The target is a response regulator from Pedobacter, or possibly one domain of it: MFLYYIPRTFRKSLPSALTMKHKILIVDDDDIALFLHSTLLIDCGAIYEPETFNSASAAISYLEEPVSRDNQYLIFLDINMPEMNGWGFLEKLKGHPLQNNIQVVMVTSSTESSEKKKALDIRLVKDFLIKPLKEQDLYDLQAVQNIDSFFNKGDNLA

The starting design is a 67-residue minibinder: MLSEEEIRRRRRRGRRRLRRRIRPLAGILRPLAREAKKRGDEEARKKYENQIQQLKEYLKILDALDQ

A model of the two together, with the target as the first chain:
Amino acid sequence: MFLYYIPRTFRKSLPSALTMKHKILIVDDDDIALFLHSTLLIDCGAIYEPETFNSASAAISYLEEPVSRDNQYLIFLDINMPEMNGWGFLEKLKGHPLQNNIQVVMVTSSTESSEKKKALDIRLVKDFLIKPLKEQDLYDLQAVQNIDSFFNKGDNLA
Amino acid sequence: MLSEEEIRRRRRRGRRRLRRRIRPLAGILRPLAREAKKRGDEEARKKYENQIQQLKEYLKILDALDQ
């Protein structure tokens, strides 16, 4: 078997030191859920403090700001919200200019397996979790490629 | 590379910090539930009581992980 040798002249330049932020968003109409999930995410090593939104429309408005174009987003999304629920929020994201920068984790009180299957069939949705969000859920998520970049590697402990 | 024991110790410290932030919140919510009951606002009362129950259940989960 012959080993392939790749000349050094084909290496790409390293990216600049800071070209994008990996930001976490939490969307839930329950202020206690926003508090618990934000606190847990910080304690588990979120690089940036999560942005919290008590409505789907507020989160959409945030994502439409031009400064957001280069960022990557991990969104923890509740299903049962008044006016625009989590499914409606996902429909808005499917056509959104940032859709390729967005990953969604559903976090809900529902234990219905049909809702889990429906959620996981959606390309943006990476996982479906039952409230309350727990530290083991976050450790399991950190093993997922492209999600681990939202968290400090190696050590999240004070 | 951290050992399993070091990882468990660090996770226990994180859970301790989380409990310290959660416990006082029930004390804040309980007066809010009482005032909502006094003024007859049943929607607000049920919301605050459900939130208190959420916090209690979460503390039980954290305590179980420390066993």

The site is largely helical. The target's Ile32, Phe35, Leu36, Thr39 and Leu40 form a mostly nonpolar patch, joined by Pro132 from a loop and Tyr139 from another helix. Its acidic residues include Asp30, Asp43, Glu135 and Asp155. The binder meets this surface with two helices, the first contributing arginines and aliphatic side chains, the second glutamines, a tyrosine and more aliphatic side chains.

Every structure and binding effect described here is computed rather than measured.

Does phenylalanine in place of Tyr58, on the binder's second helix, help or hurt?

Prediction: It helps. The tyrosine rests against the target's Leu36 and Pro132 and hydrogen-bonds to the backbone of its Leu133. Phenylalanine gives up that bond, keeps the packing and also reaches the target's Leu40, while the binder's Leu18 gains contact with the target's Leu40 and Asp43. A wholly nonpolar ring seems to suit this patch better. This design becomes the current lead.

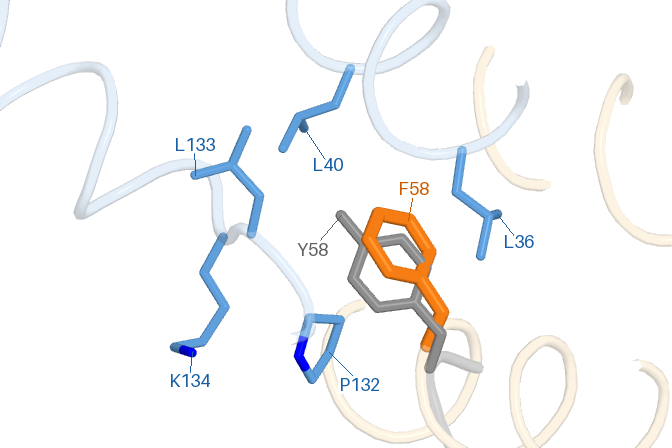
Phenylalanine (orange) in place of Tyr58 (gray), with the target's Leu36, Leu40, Pro132 and Leu133 in blue. Throughout, dashed lines are the polar contacts of just the one model drawn; a bond that most other predictions lack is treated as absent in the text.

Good or bad for binding: glutamate in place of Leu18, on the binder's first helix?

Prediction: Very bad. The leucine lies against the target's Thr39, Leu40 and Asp43, whereas the glutamate design has no reliable bound arrangement. Trading nonpolar packing for a negative charge beside the target's Asp43 is the likely problem. The edit is dropped.

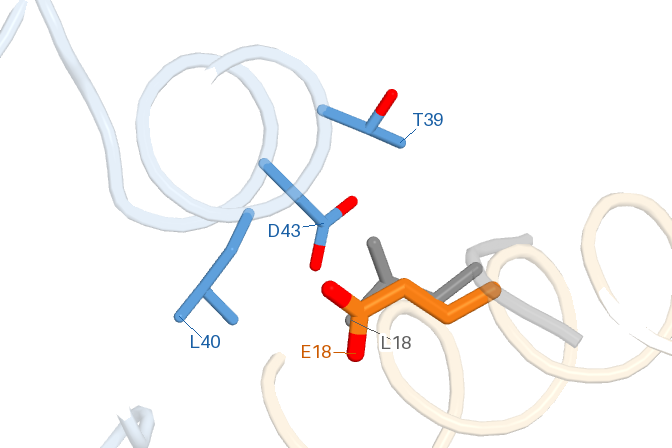
Glutamate in place of Leu18, laid onto the earlier design's pose beside the target's Thr39, Leu40 and Asp43.

What consequence does glutamate in place of the binder's Arg11 have for binding?

Prediction: Binding becomes much weaker. This first-helix arginine leans on the ring of the target's Tyr139. With glutamate, the binder cannot be placed with confidence. The shorter, acidic side chain may both lose that contact and be repelled by the target's nearby Glu135. The arginine stays.

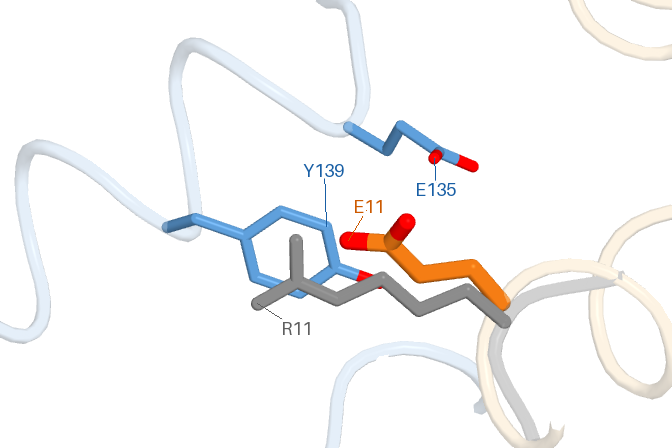
Glutamate in place of Arg11, overlaid on the earlier design's pose with the target's Glu135 and Tyr139.

Should we expect arginine in place of the binder's Leu18 to boost binding?

Prediction: Yes, a boost is likely. Arginine keeps the leucine's contacts with the target's Thr39, Leu40 and Asp43, and adds salt bridges to its Asp43 and Glu135. The long hydrocarbon stem can apparently stand in for leucine while the positive tip pairs with the acids.

Elsewhere, the binder's Glu4 now touches the target's Leu157, and the binder's Arg11 hydrogen-bonds to the target's backbone at Asp155. The binder's Arg21 and Phe58 lose touch with the target's Thr39 and Leu40, respectively. The current lead now carries Arg18 and Phe58.

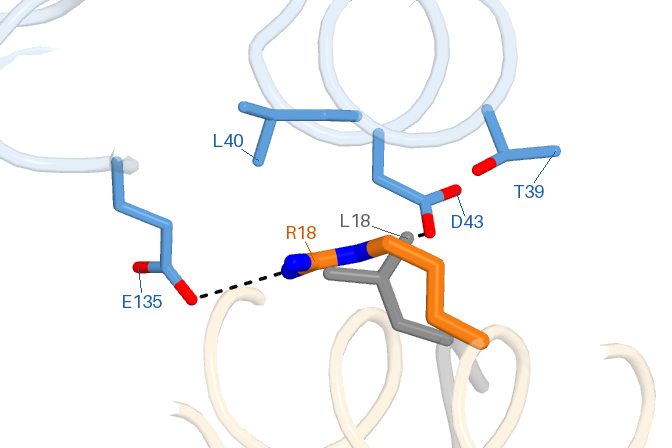
Arginine in place of Leu18, with the target's Thr39, Leu40, Asp43 and Glu135.

Does leucine in place of Ile22, on the binder's first helix, help or hurt?

Prediction: It hurts a great deal. Isoleucine sits against the target's Leu36, and leucine touches both that residue and the neighboring Phe35. The binder's Gln51 also gains packing with the target's Asp30, but the binder's Leu55 comes away from the target's Ile32 and Leu36. Moving a side-chain branch may be enough to unsettle the other helix's fit. The current lead keeps isoleucine.

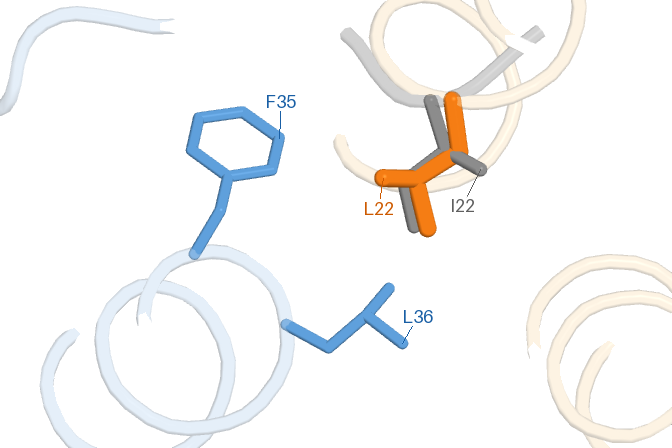
Leucine in place of Ile22, with the target's Phe35 and Leu36.

Good or bad for binding: tyrosine in place of the binder's Arg18?

Prediction: Bad, by a wide margin. No dependable model of the complex emerges. A neutral ring cannot reproduce arginine's salt bridges to the target's Asp43 and Glu135. Since neutral leucine does allow a modelled complex, the ring's rigid bulk probably matters too. Arginine is retained.

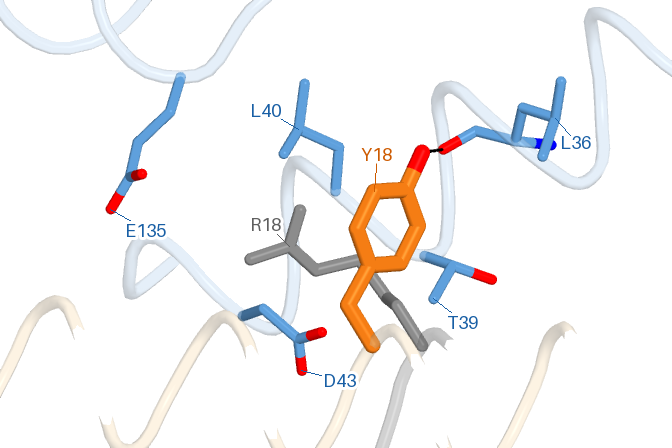
Tyrosine in place of Arg18, with the target's Thr39, Leu40, Asp43 and Glu135.

What happens to binding with leucine in place of Arg21, on the binder's first helix?

Prediction: Binding is essentially unchanged. In the current lead this arginine rests on the target's Phe35, while leucine only grazes the target's Phe35 and Thr39. That suggests neither the charge nor the contact contributes much here. The edit is not carried forward.

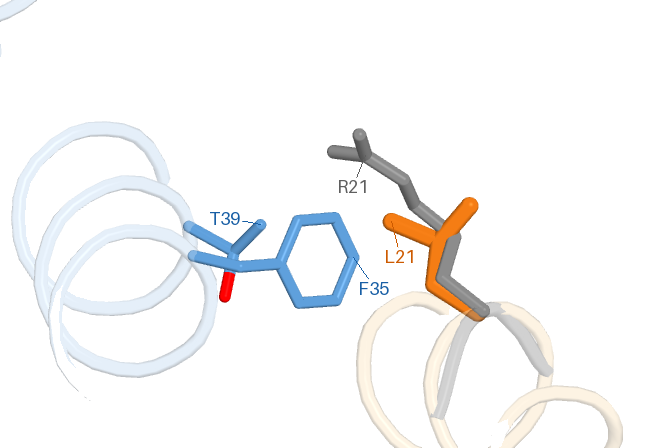
Leucine in place of Arg21, with the target's Phe35 and Thr39.

Should we expect histidine in place of the binder's Ile22 to strengthen binding?

Prediction: No, expect a steep decline. The binder's position on the target becomes uncertain. Histidine's flat, polar ring is presumably a poor substitute for isoleucine against the target's nonpolar Leu36. Together with the leucine result, this points to a need for a particular shape, and isoleucine stays.

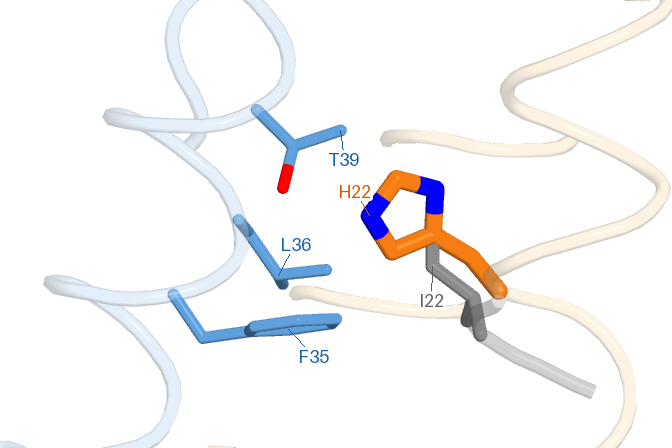
Histidine in place of Ile22, with the target's Phe35, Leu36 and Thr39.

Does phenylalanine in place of Leu29, on the binder's first helix, help or hurt?

Prediction: It hurts badly. Both side chains touch the target's Ile32, so the contact changes lie elsewhere. The binder's Arg21 regains the target's Thr39, but the binder's Glu4 leaves the target's Leu157. Hydrogen bonds from the binder's Arg11 and Gln51 to the target's Asp155 and Asp30, respectively, also disappear. The larger ring may nudge the whole binder out of position. The edit is set aside.

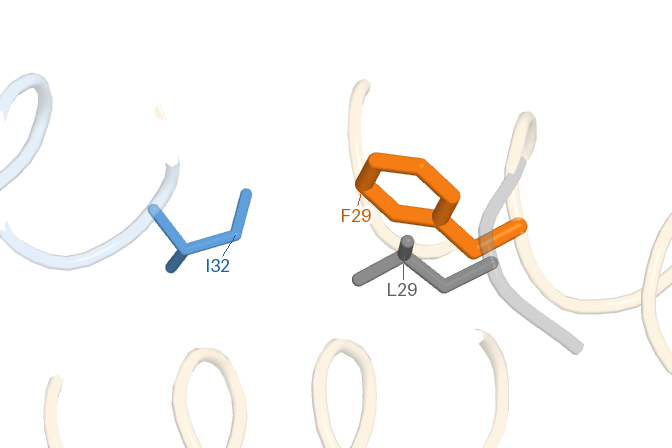
Phenylalanine in place of Leu29, with the target's Ile32.

Good or bad for binding: aspartate in place of the binder's Arg18?

Prediction: Bad. Of arginine's partners on the target, aspartate keeps only Thr39. The salt bridges vanish, and its negative charge sits close to the target's Asp43. The binder also loses its hold on the target's Tyr139 and Leu157, although the second helix gains packing with the target's Ile32 and Leu40. Charge repulsion would fit both acids tried here, but the contacts do not show why aspartate's penalty is milder than glutamate's. The current lead stands.

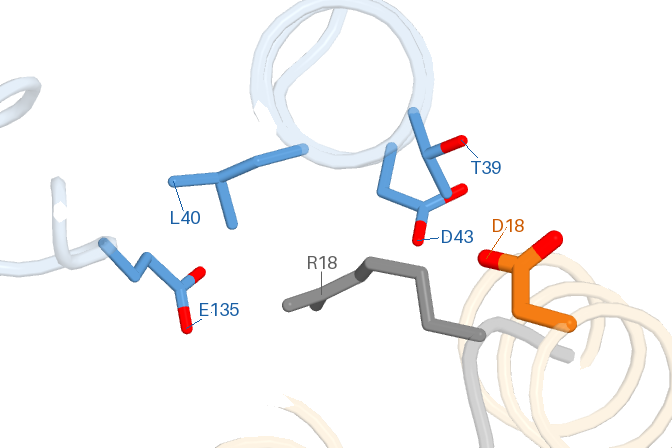
Aspartate in place of Arg18, with the target's Thr39, Leu40, Asp43 and Glu135.

What consequence does tyrosine in place of the binder's Arg15 have for binding?

Prediction: Binding becomes far weaker. This first-helix arginine lies along the target's Glu135 and forms a salt bridge with it. The tyrosine design yields no trustworthy placement, plausibly because an uncharged ring cannot replace that pairing. The arginine is kept.

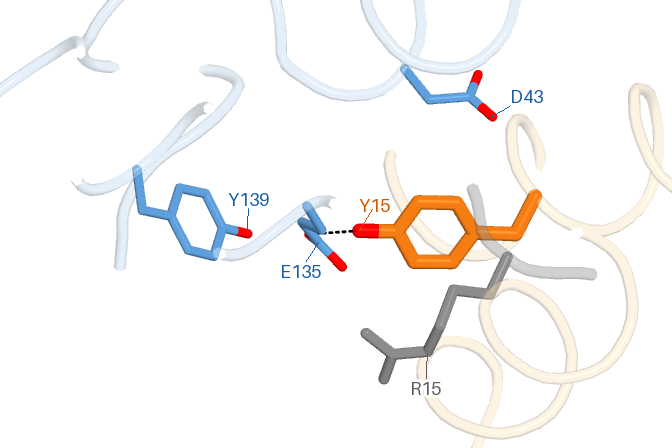
Tyrosine in place of Arg15, with the target's Asp43, Glu135 and Tyr139.

Is glutamate in place of Leu55, on the binder's second helix, likely to boost binding?

Prediction: No, expect a large drop. Leucine covers the target's Ile32 and Leu36, and with glutamate there is no convincing bound structure. Burying a charge against those hydrocarbons would strip away its water without offering a partner, which probably explains the result. Leucine remains.

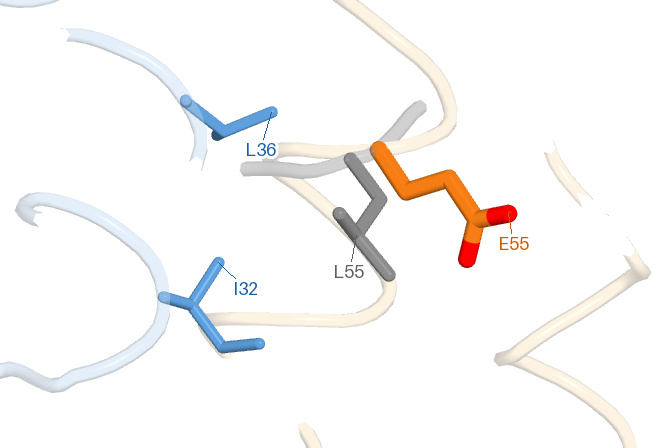
Glutamate in place of Leu55, superimposed on the earlier design's pose with the target's Ile32 and Leu36.

Does isoleucine in place of the binder's Phe58 help or hurt?

Prediction: It hurts. Like phenylalanine, isoleucine touches the target's Leu36 and Pro132, and the binder's Gln51 even gains packing with the target's Asp30. The contacts alone do not explain the decline, though a broad ring may fill this space more completely. Phenylalanine stays in the current lead.

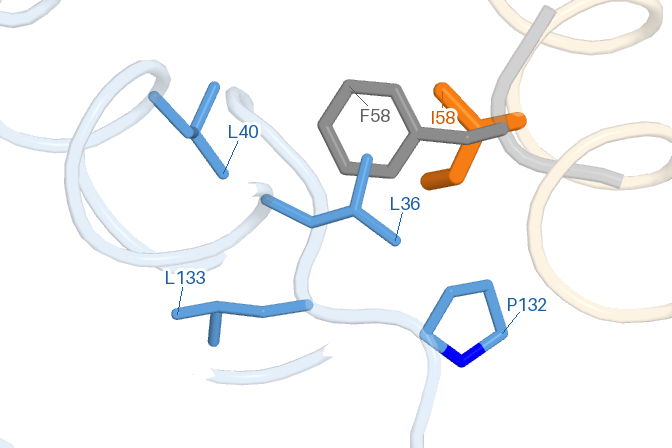
Isoleucine in place of Phe58, with the target's Leu36, Leu40 and Pro132.

Good or bad for binding: phenylalanine in place of Leu25, on the binder's first helix?

Prediction: Bad. Either side chain meets the target's Phe35, and the only contact lost is a distant one, between the binder's Glu4 and the target's Leu157. Aromatic rings often pair well, but here the extra bulk may shift the helix. The edit is discarded.

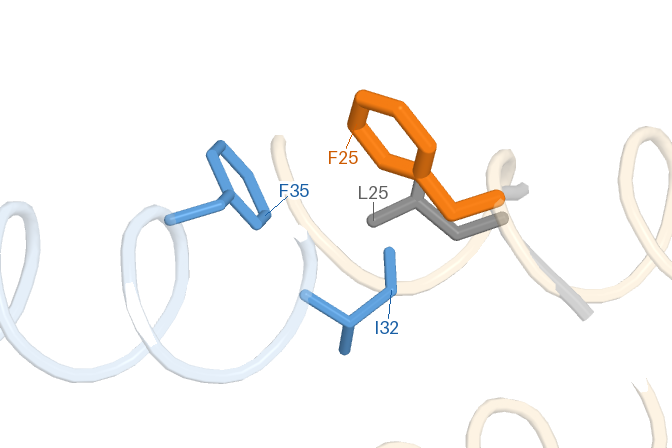
Phenylalanine in place of Leu25, with the target's Ile32 and Phe35.

What does tyrosine in place of the binder's Leu29 do to binding?

Prediction: Binding weakens sharply. Contact with the target's Ile32 survives, but the binder's Glu4 and Arg11 lose their respective links to the target's Leu157 and Asp155. Phenylalanine at this position brings those losses too, which implicates the ring's size more than the hydroxyl group. The current lead keeps leucine.

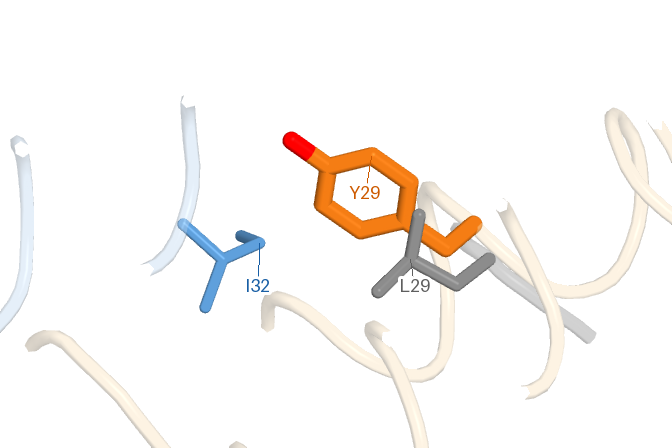
Tyrosine in place of Leu29, with the target's Ile32.

Should we expect leucine in place of Gly14, on the binder's first helix, to boost binding?

Prediction: Yes, a gain is likely. Glycine scarcely reaches the target's Asp43, whereas leucine settles against it, with no contact changes elsewhere. The benefit may come from filling a gap, from steadying the helix (leucine favors helices far more than glycine does), or from both. Leu14 joins Arg18 and Phe58 in the current lead.

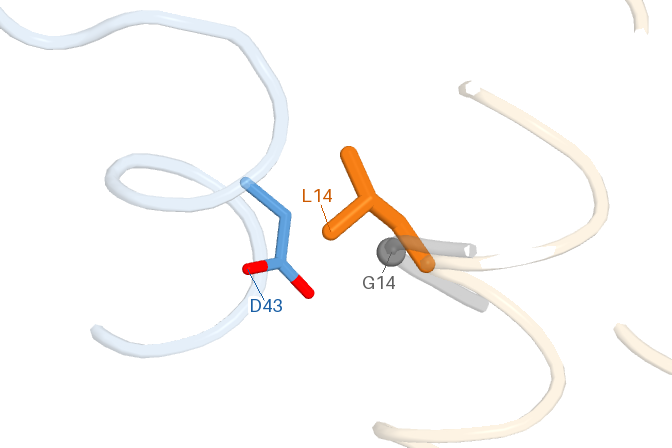
Leucine in place of Gly14, with the target's Asp43.

Does lysine in place of the binder's Arg11 help or hurt?

Prediction: It hurts. Arginine both lies against the target's Tyr139 and hydrogen-bonds to it. Lysine keeps the packing but bonds to the target's backbone at Leu157 instead, and the binder's Arg15 loses its packing against the target's Glu135. Positive charge alone seems insufficient, and arginine's flat tip may be the better match for the tyrosine. The edit is not kept.

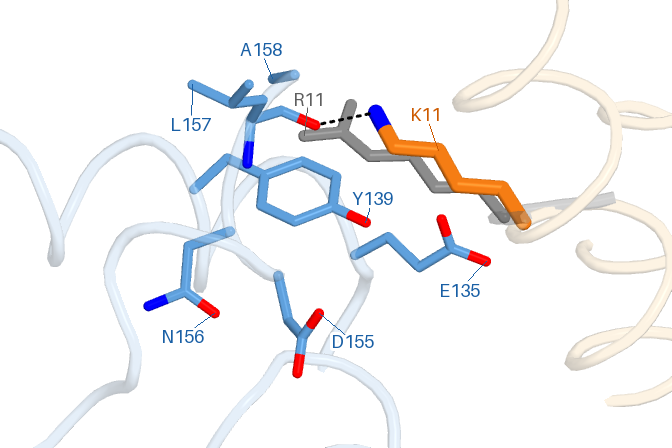
Lysine in place of Arg11, with the target's Glu135, Tyr139, Asp155 and Leu157.

The best design overall has leucine in place of Gly14, arginine in place of Leu18 and phenylalanine in place of Tyr58. It is predicted to bind far better than the starting design, and its interface is modelled with confidence.

Its sequence is: MLSEEEIRRRRRRLRRRRRRRIRPLAGILRPLAREAKKRGDEEARKKYENQIQQLKEFLKILDALDQ

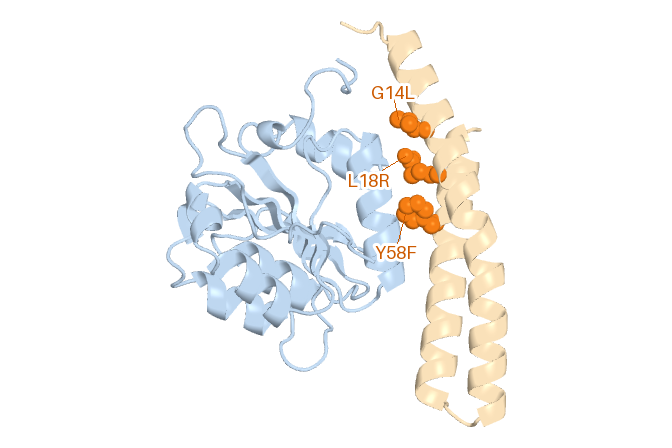
The final complex, with the target in pale blue, the binder in pale orange and the binder's Leu14, Arg18 and Phe58 side chains as orange spheres.

For this target, the predictions favor arginines facing the acidic part of the site. The binder's Arg18 spans the target's Asp43 and Glu135, the binder's Arg15 also pairs with that glutamate, and the binder's Arg11 engages the target's Tyr139. Among these arginines, leucine is preferred to glycine at position 14. The binder's Arg10 pairs with the target's Asp155, and the binder's Gln51 and Gln54 bond to the target's Asp30, though no edit tests their importance.

Over the target's Ile32, Phe35 and Leu36, the predictions favor closely fitting aliphatic side chains: isoleucine at binder position 22 and leucine at 25, 29 and 55. At binder position 58, facing the target's Leu36, Leu40 and Pro132, phenylalanine fares better than tyrosine or isoleucine. Binder position 21 accepts either arginine or leucine.

The predicted liabilities on the binder are acids at 11, 18 and 55, and rings at 15, 18, 22, 25 and 29. Even similar-looking substitutes, such as leucine at 22 or lysine at 11, are expected to weaken binding, so side-chain shape appears to matter alongside charge and hydrophobicity.